# Tuning a helical minibinder against a fungal cell wall protein

The surface this binder covers centers on a patch of nonpolar side chains, drawn from strands and neighboring loops, with a short helix alongside. Around it runs a rim of loops rich in aspartate, serine and threonine. It belongs to a YJL171C/Tos1 C-terminal domain-containing cell wall protein from Xylariales, and the 91-residue minibinder lays two helices across it.

Target sequence: MKLTAAMYGLVAAIGALAQDDEYPPLKSVGPYALHVKGQYNSSIDGYLYAVHEFPTDTDPDSGVSVLHYAPVPAPVAGNSSYRFYFNTSVDDDSGLGFVVTDITAGNPSNLYRGKAMFWTYFPETNVALLELGAGADPYNVKFVGFGEDGKGFVYSQHDDSKAVAGKPASETSVNLHNGWAICWQTRYTVSGFTLSWVTYGKPHNPTCELVALTRTKLY

Starting binder: QARELKREFRELKAFANALKELVEYLKELLEEAEKQKTKKSKKSAKLFKKMIKMVKRQIQFNRRQMERVKRDIAAARANGDYGDANDADLE

The two are predicted to dock like this:
Amino acid sequence: MKLTAAMYGLVAAIGALAQDDEYPPLKSVGPYALHVKGQYNSSIDGYLYAVHEFPTDTDPDSGVSVLHYAPVPAPVAGNSSYRFYFNTSVDDDSGLGFVVTDITAGNPSNLYRGKAMFWTYFPETNVALLELGAGADPYNVKFVGFGEDGKGFVYSQHDDSKAVAGKPASETSVNLHNGWAICWQTRYTVSGFTLSWVTYGKPHNPTCELVALTRTKLY
Amino acid sequence: QARELKREFRELKAFANALKELVEYLKELLEEAEKQKTKKSKKSAKLFKKMIKMVKRQIQFNRRQMERVKRDIAAARANGDYGDANDADLE
């Protein structure tokens, strides 16, 4: 049954109280900054900030953010676009979780942290775009981990490197990958150097610099 | 304000729905890993179980955040700080 606008005033009485942390499903740890350091170009050394890529308020279905690189020595003070969280389980020592942001509906104290990093692939290139948002394809949402040194990597459940024609897969495994890059890209209406992923080999986009992604405490 | 909150509700819901599909995929991978009975596949099965648990917890988290957004919309309307929100989209 759909609720009408006339019934919305009654919803506060119906459902508001049921969900006050009976069993919180995850812990959002943070805030963190995301630092990138060039593997070959040492002048690439700075921080990521989220840019919300809505063309207008009239496109409510596109709610994604692209992670832009800024060559700054520290996150910009007071700018919540540099603030990230990591949704993880407190009882799991693997470091497995989702990178999330609090790009809010105008009120930073109402942080919802229910959107995660996902990969957008293009058939014409080996460079994927990384976005934070409500990924529509469950295979494009990846688990991210951070080691004790804060370096980030991606867990992968799909590896066909040992496929044999005419035979079903003989083994299922999980592997760690580190393909982070900063590349000049255009998404929606904004161009800039953004966090990207090189899936294999030499980046097809020549502006790419492979980087180390590191999670650091935000002060 | 209410318009932006309604967008957050839809995005939280969309992610939760995608995660439901991910759970089913991970269950298939778990089942296959358990059939293989190698040392490596046993390690992968343990990790798939952790992944399934975490995804289910994230779904539950998204559902709780959806209810918080509904409350925030109600509060915004009570204070006269509302937009053109269609409550039919808030399931």

Every structure and outcome here is computed, and nothing has been measured. Each mutant is built on and compared with the baseline, meaning the best design so far.

1. With R57Q, the binder is predicted to bind the target more tightly. In the second helix, Arg57 rests on target Pro25, hydrogen bonds to Ser89 and forms a salt bridge with Asp91. Glutamine gives up the bridge, keeps the hydrogen bond and settles against target Tyr23, so a shorter, neutral side chain may fit this rim better. The change is kept.

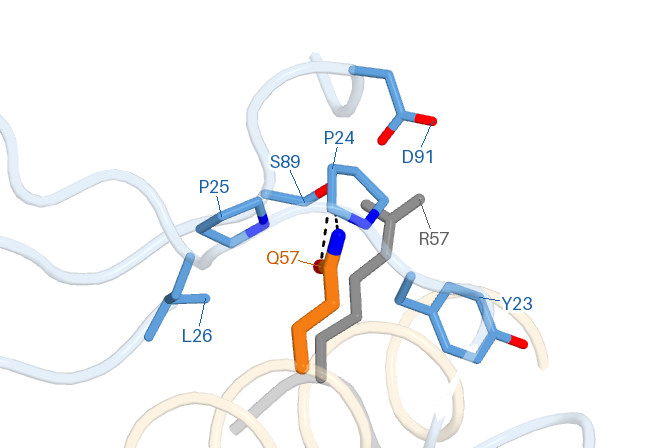
R57Q beside target Tyr23, Ser89 and Asp91, with the old side chain gray, the new one orange and target residues blue. Each close-up shows one of several predicted models, with close polar atoms joined by dashes; the text follows the consensus of the predictions, so the two can differ.

2. Together, the R10H, A33E, Q57V and Q65S substitutions reduce predicted affinity. The mutant cannot be placed reliably on the target, so its contacts are unknown. Valine cannot reproduce the hydrogen bond from Gln57 to target Ser89, and histidine may not reach target Asp61 as Arg10 does, but no single change can be blamed. The baseline stays.

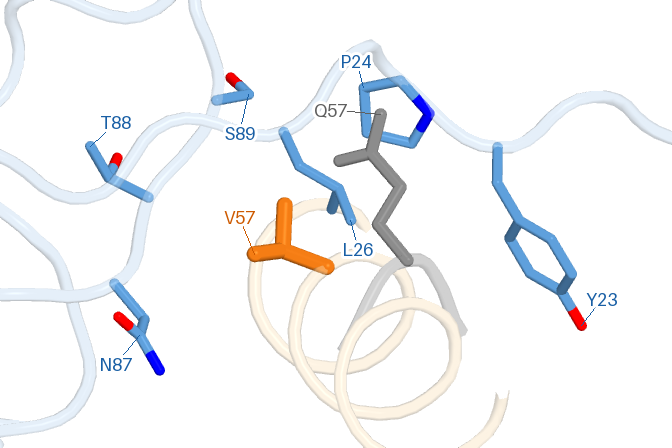
Q57V near target Tyr23, Leu26 and Ser89.

3. The binder with E32Q and K53R is predicted to outbind the baseline by a wide margin. In the first helix, Glu32 only leans on target Thr172, whereas Gln32 also hydrogen bonds to it, and nearby binder Gln36 engages the same loop. Arg53 lies against target Tyr23 as the lysine does, but here lacks its salt bridge to Asp91. A better hold on the Thr172 loop may explain the gain, though neither change is tested alone. Both carry forward.

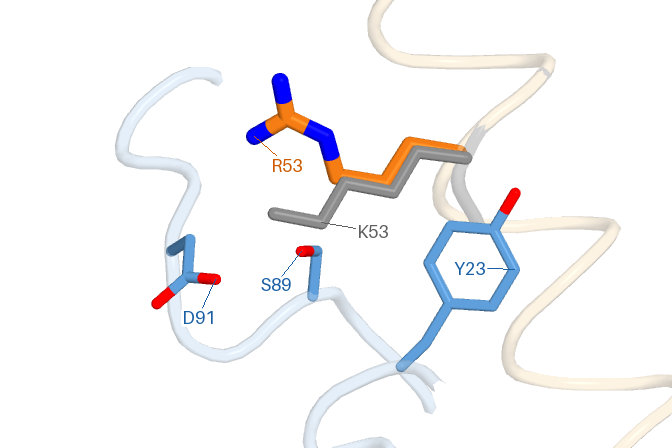
K53R with target Tyr23, Ser89 and Asp91.

4. With L47I, M54L, V55S and E67K, the modelled binder appears to bind more tightly. Leu54 keeps methionine's contacts with target Gly97 and Phe98 and adds Leu96 and Phe143, while Ile47 reaches target Tyr155 as well as Val174. Ser55 only grazes target Phe143, where valine sits snugly, and position 67 makes no lasting contact either way. Fuller coverage of the nonpolar patch is a plausible reason, and all four join the baseline.

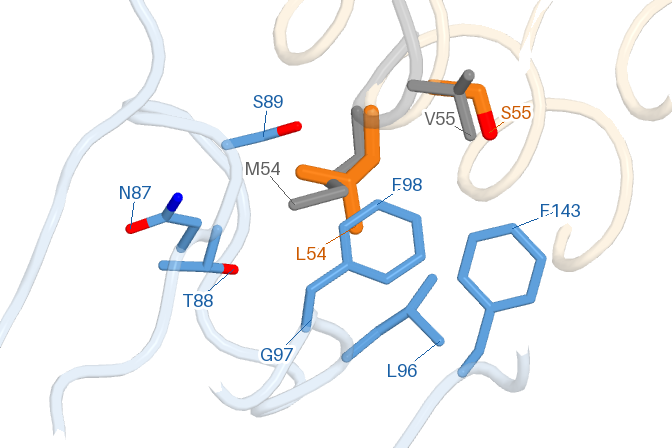
M54L and V55S by target Leu96, Phe98 and Phe143.

5. The D72Q substitution is about neutral for predicted affinity. Late in the second helix, aspartate and glutamine both hydrogen bond to target Asn110 and Tyr112, which suggests that the negative charge is dispensable. The baseline keeps Asp72.

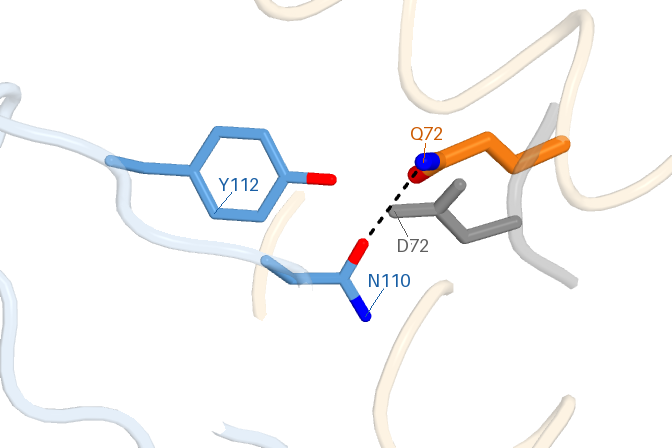
D72Q next to target Asn110 and Tyr112.

6. The binder with R68K roughly matches the baseline in computed binding. Arg68 hydrogen bonds to target Asn110 and the Leu111 backbone, while lysine lies against target Tyr112 instead. Either the trade is even or those bonds add little. Arg68 stays.

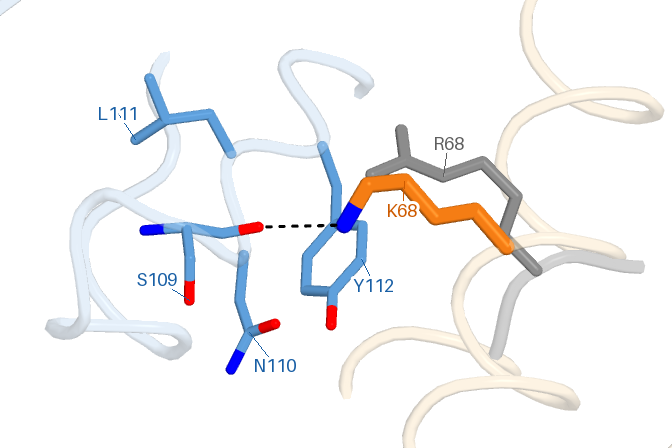
R68K near target Asn110, Leu111 and Tyr112.

7. With L54Q, the binder is predicted to bind far less tightly. Glutamine hydrogen bonds to target Thr88, Asp92 and the backbone of Leu96 and Gly97, but loses leucine's contacts with Phe98 and Phe143. The new bonds probably cannot repay the cost of pulling an amide out of water and giving up that aromatic packing. Leu54 remains.

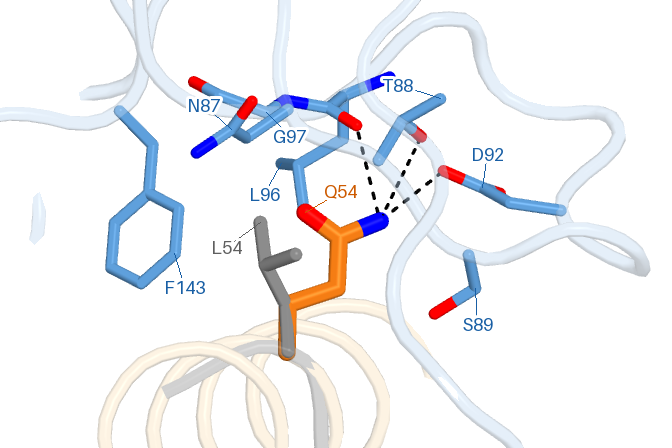
L54Q among target Thr88, Asp92, Leu96 and Phe143.

8. The L22F and D72N substitutions lower the expected affinity. In the first helix, Phe22 keeps leucine's contact with target Phe143 and spreads onto Pro138 and Tyr139. Asn72 loses the hydrogen bonds to target Asn110 and Tyr112 that both aspartate and glutamine make. That loss could be responsible, as could crowding by the larger ring, and neither change is kept.

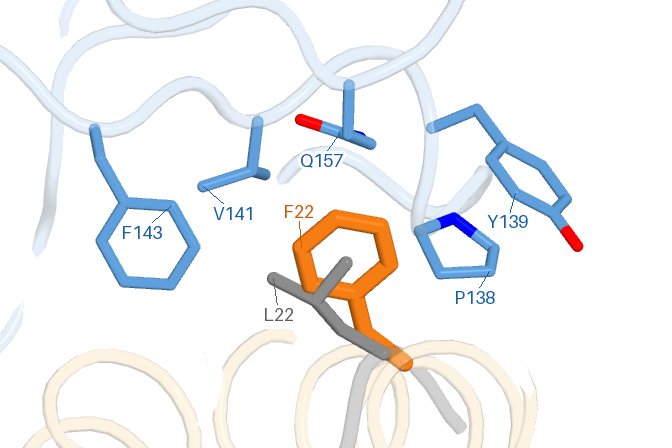
L22F beside target Pro138, Tyr139 and Phe143.

9. The binder with E8Y outbinds the baseline in the prediction. Early in the first helix, Glu8 touches target Ile103 and pairs with Lys115. Tyrosine gives up that salt bridge, but lies against both Ile103 and Tyr112 and hydrogen bonds to the target's Arg113 backbone. A ring with a polar tip seems to suit this partly nonpolar spot. Binder Arg3 also picks up the target loop from Pro55 to Asp57, and E8Y carries forward.

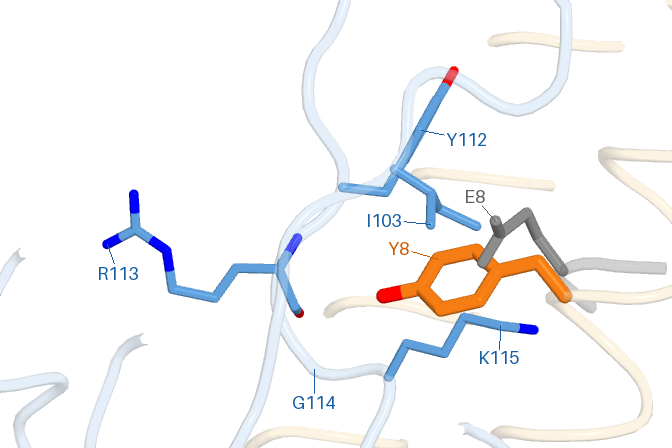
E8Y with target Ile103, Tyr112, Arg113 and Lys115.

10. With Q32H, F48K, M51N and S55I, the binder is expected to bind much less tightly. No trustworthy placement emerges, leaving only the old contacts as clues. Binder Phe48 covers target Gln157, Thr172 and Val174, and binder Met51 nestles among target Leu96, Phe143, Tyr155 and Val174. Making both polar likely undermines this packing, although the other changes may contribute. All four are dropped.

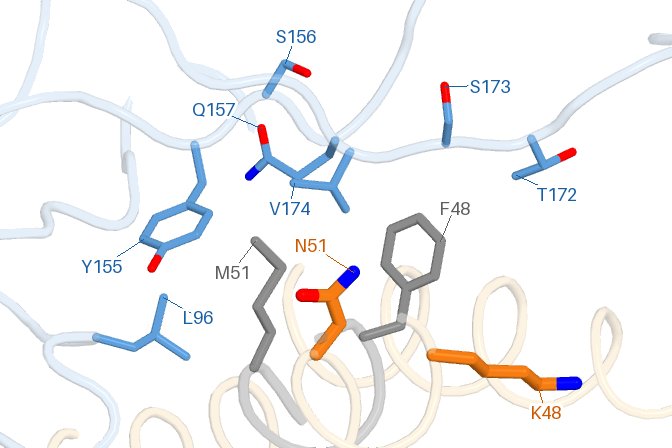
M51N and F48K, laid onto the earlier design's pose, near target Leu96, Tyr155, Gln157 and Val174.

11. The E4D substitution reduces modelled affinity. Near the binder's N terminus, Glu4 reaches target Phe54 and Ala105 and hydrogen bonds to the Gly106 backbone. Aspartate, one carbon shorter, keeps only Ala105 of these and ends up beside target Asp59. Lost reach and repulsion between like charges are the likely costs, and Glu4 stays.

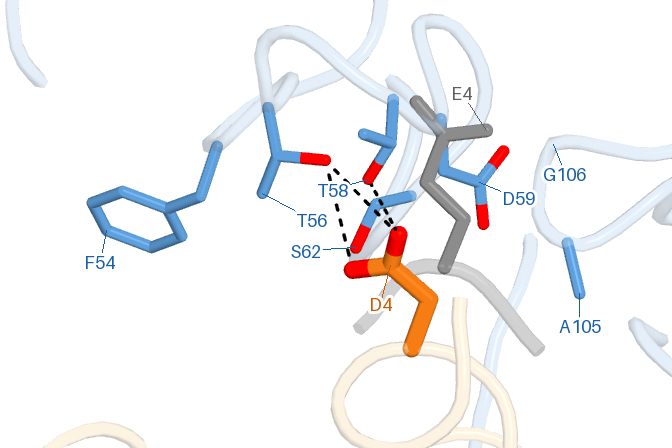
E4D among target Phe54, Asp59, Ala105 and Gly106.

12. The binder with Q58A is predicted to be about level with the baseline. In the middle of the second helix, alanine still touches target Phe98 but loses glutamine's contact with Leu26 and its hydrogen bond to Asn87. Those interactions apparently matter little on balance. The baseline keeps Gln58.

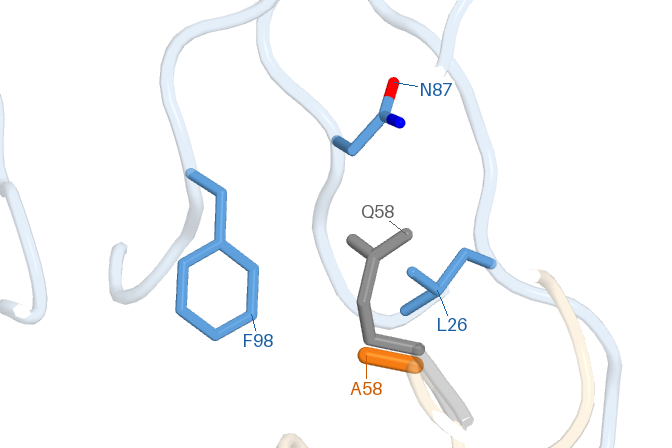
Q58A by target Leu26, Asn87 and Phe98.

13. With K49F, computed binding is far weaker. Neither side chain at this second-helix position holds a contact with the target. Distant binder residues Arg3 and Glu4 lose some interactions, but Arg3 slips similarly in the neutral Q58A mutant, so the contacts do not explain the drop. Lys49 remains.

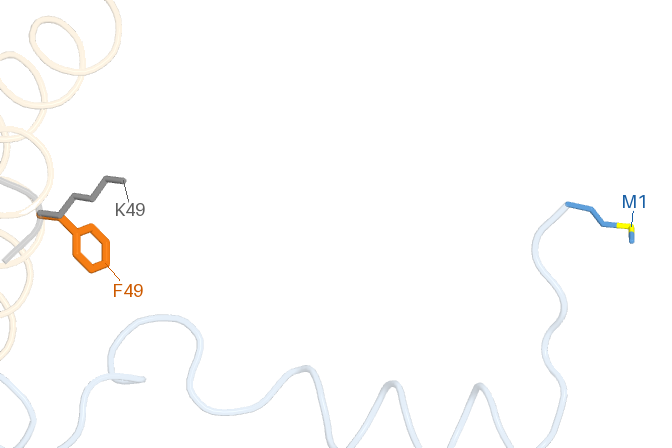
K49F shown with target Met1.

14. The R3M, F15Y, L26N and T38V substitutions sharply reduce predicted affinity. Met3 leaves the target, giving up arginine's salt bridge to Asp57, and Tyr15 loses phenylalanine's contact with target Phe98. Asn26 trades packing against target Phe143 for a hydrogen bond to Gln157, while Val38, in the loop between the helices, cannot keep threonine's bond to target Glu171. Thinner nonpolar packing and lost polar links may share the blame. None is kept.

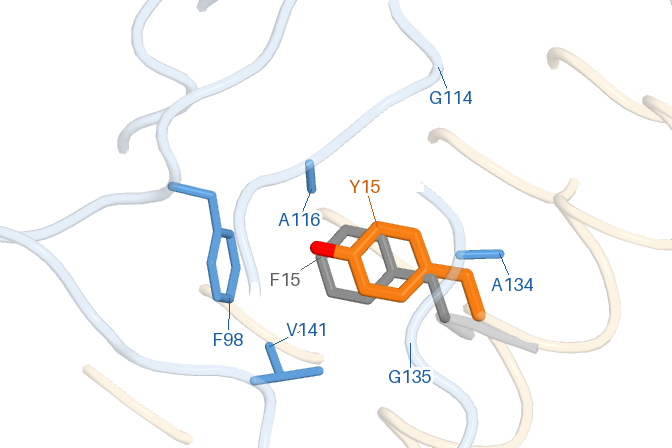
F15Y near target Phe98, Ala116 and Val141.

15. The binder with E4I, Y25V, S44T and Q57V falls far below the baseline in predicted binding. Ile4 loses target Phe54 and the bond to Gly106, and Val57 loses target Tyr23 and the bonds to Pro24 and Ser89. Val25 still meets target Tyr139, while Thr44 shifts serine's hydrogen bond from the backbone of target Val174 to that of Thr172. Stripping polar groups from positions 4 and 57 is a plausible cause, though it is not isolated. The baseline stands.

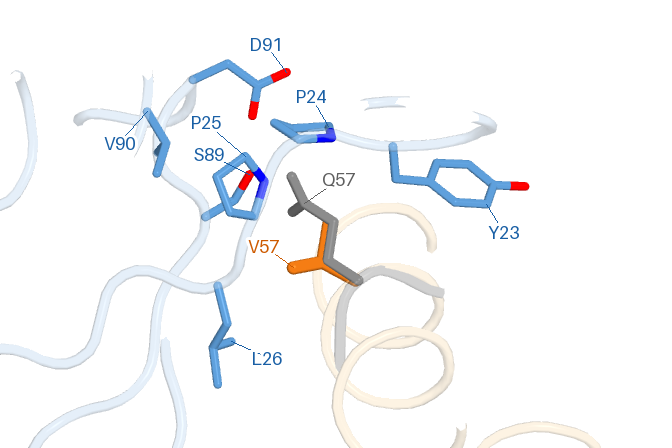
Q57V beside target Tyr23, Pro24, Leu26 and Ser89.

16. With F61Y, the modelled binder appears to bind about as tightly. Either ring sits against target Leu26 and Arg113. Tyrosine adds a hydrogen bond to the Arg113 backbone, which may merely replace a bond to water. Phe61 stays.

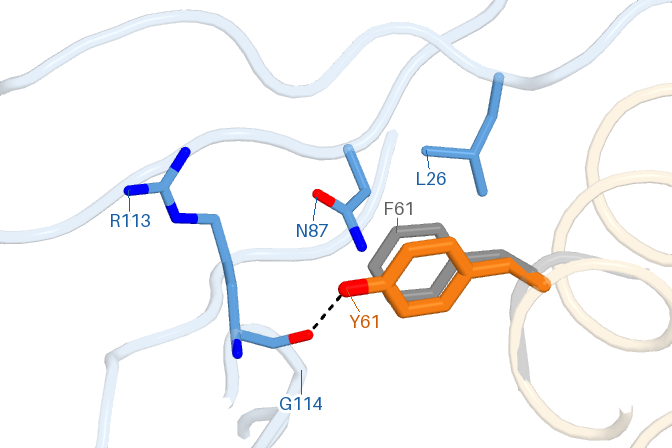
F61Y with target Leu26 and Arg113.

The best design overall is mutant 9, which carries E8Y, E32Q, L47I, K53R, M54L, V55S, R57Q and E67K. It ranks far above the starting binder, and its interface is predicted with confidence.

Final binder: QARELKRYFRELKAFANALKELVEYLKELLEQAEKQKTKKSKKSAKIFKKMIRLSKQQIQFNRRQMKRVKRDIAAARANGDYGDANDADLE

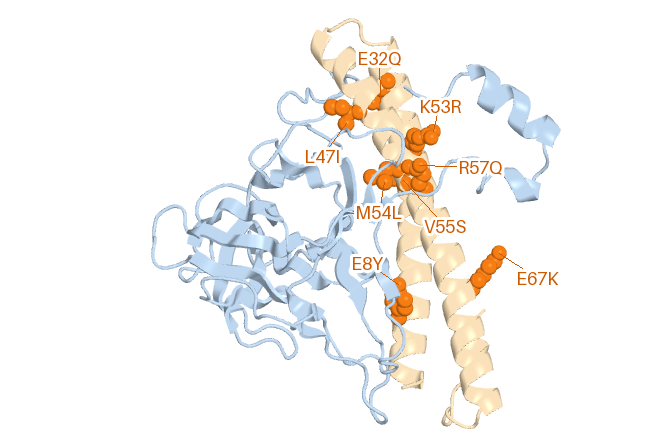
The final complex, with the target pale blue, the binder pale orange and side chains that differ from the start as orange spheres.

For this target, the predictions favor a nonpolar center: binder Phe15, Leu22, Leu26, Ile47, Phe48, Met51 and Leu54 over target Leu96, Phe98, Phe143 and Val174. The clearest evidence is at position 54, where leucine far outranks glutamine despite the latter's hydrogen bonds. At binder position 8, tyrosine is preferred to a salt-bridging glutamate.

Around the rim, they favor polar side chains of suitable length: glutamate at 4 reaching target Gly106, glutamine at 57 for target Ser89, and glutamine at 32 for target Thr172, tested only alongside arginine at 53. Binder positions 58, 61, 68 and 72 tolerate the single changes tried.

The predictions argue against polar residues in the nonpolar center, a short acid at position 4 next to target Asp59 and, for unclear reasons, phenylalanine in place of binder Lys49. Replacing the binder's hydrogen-bonding rim residues with nonpolar ones also looks unfavorable, though that evidence comes only from combined changes.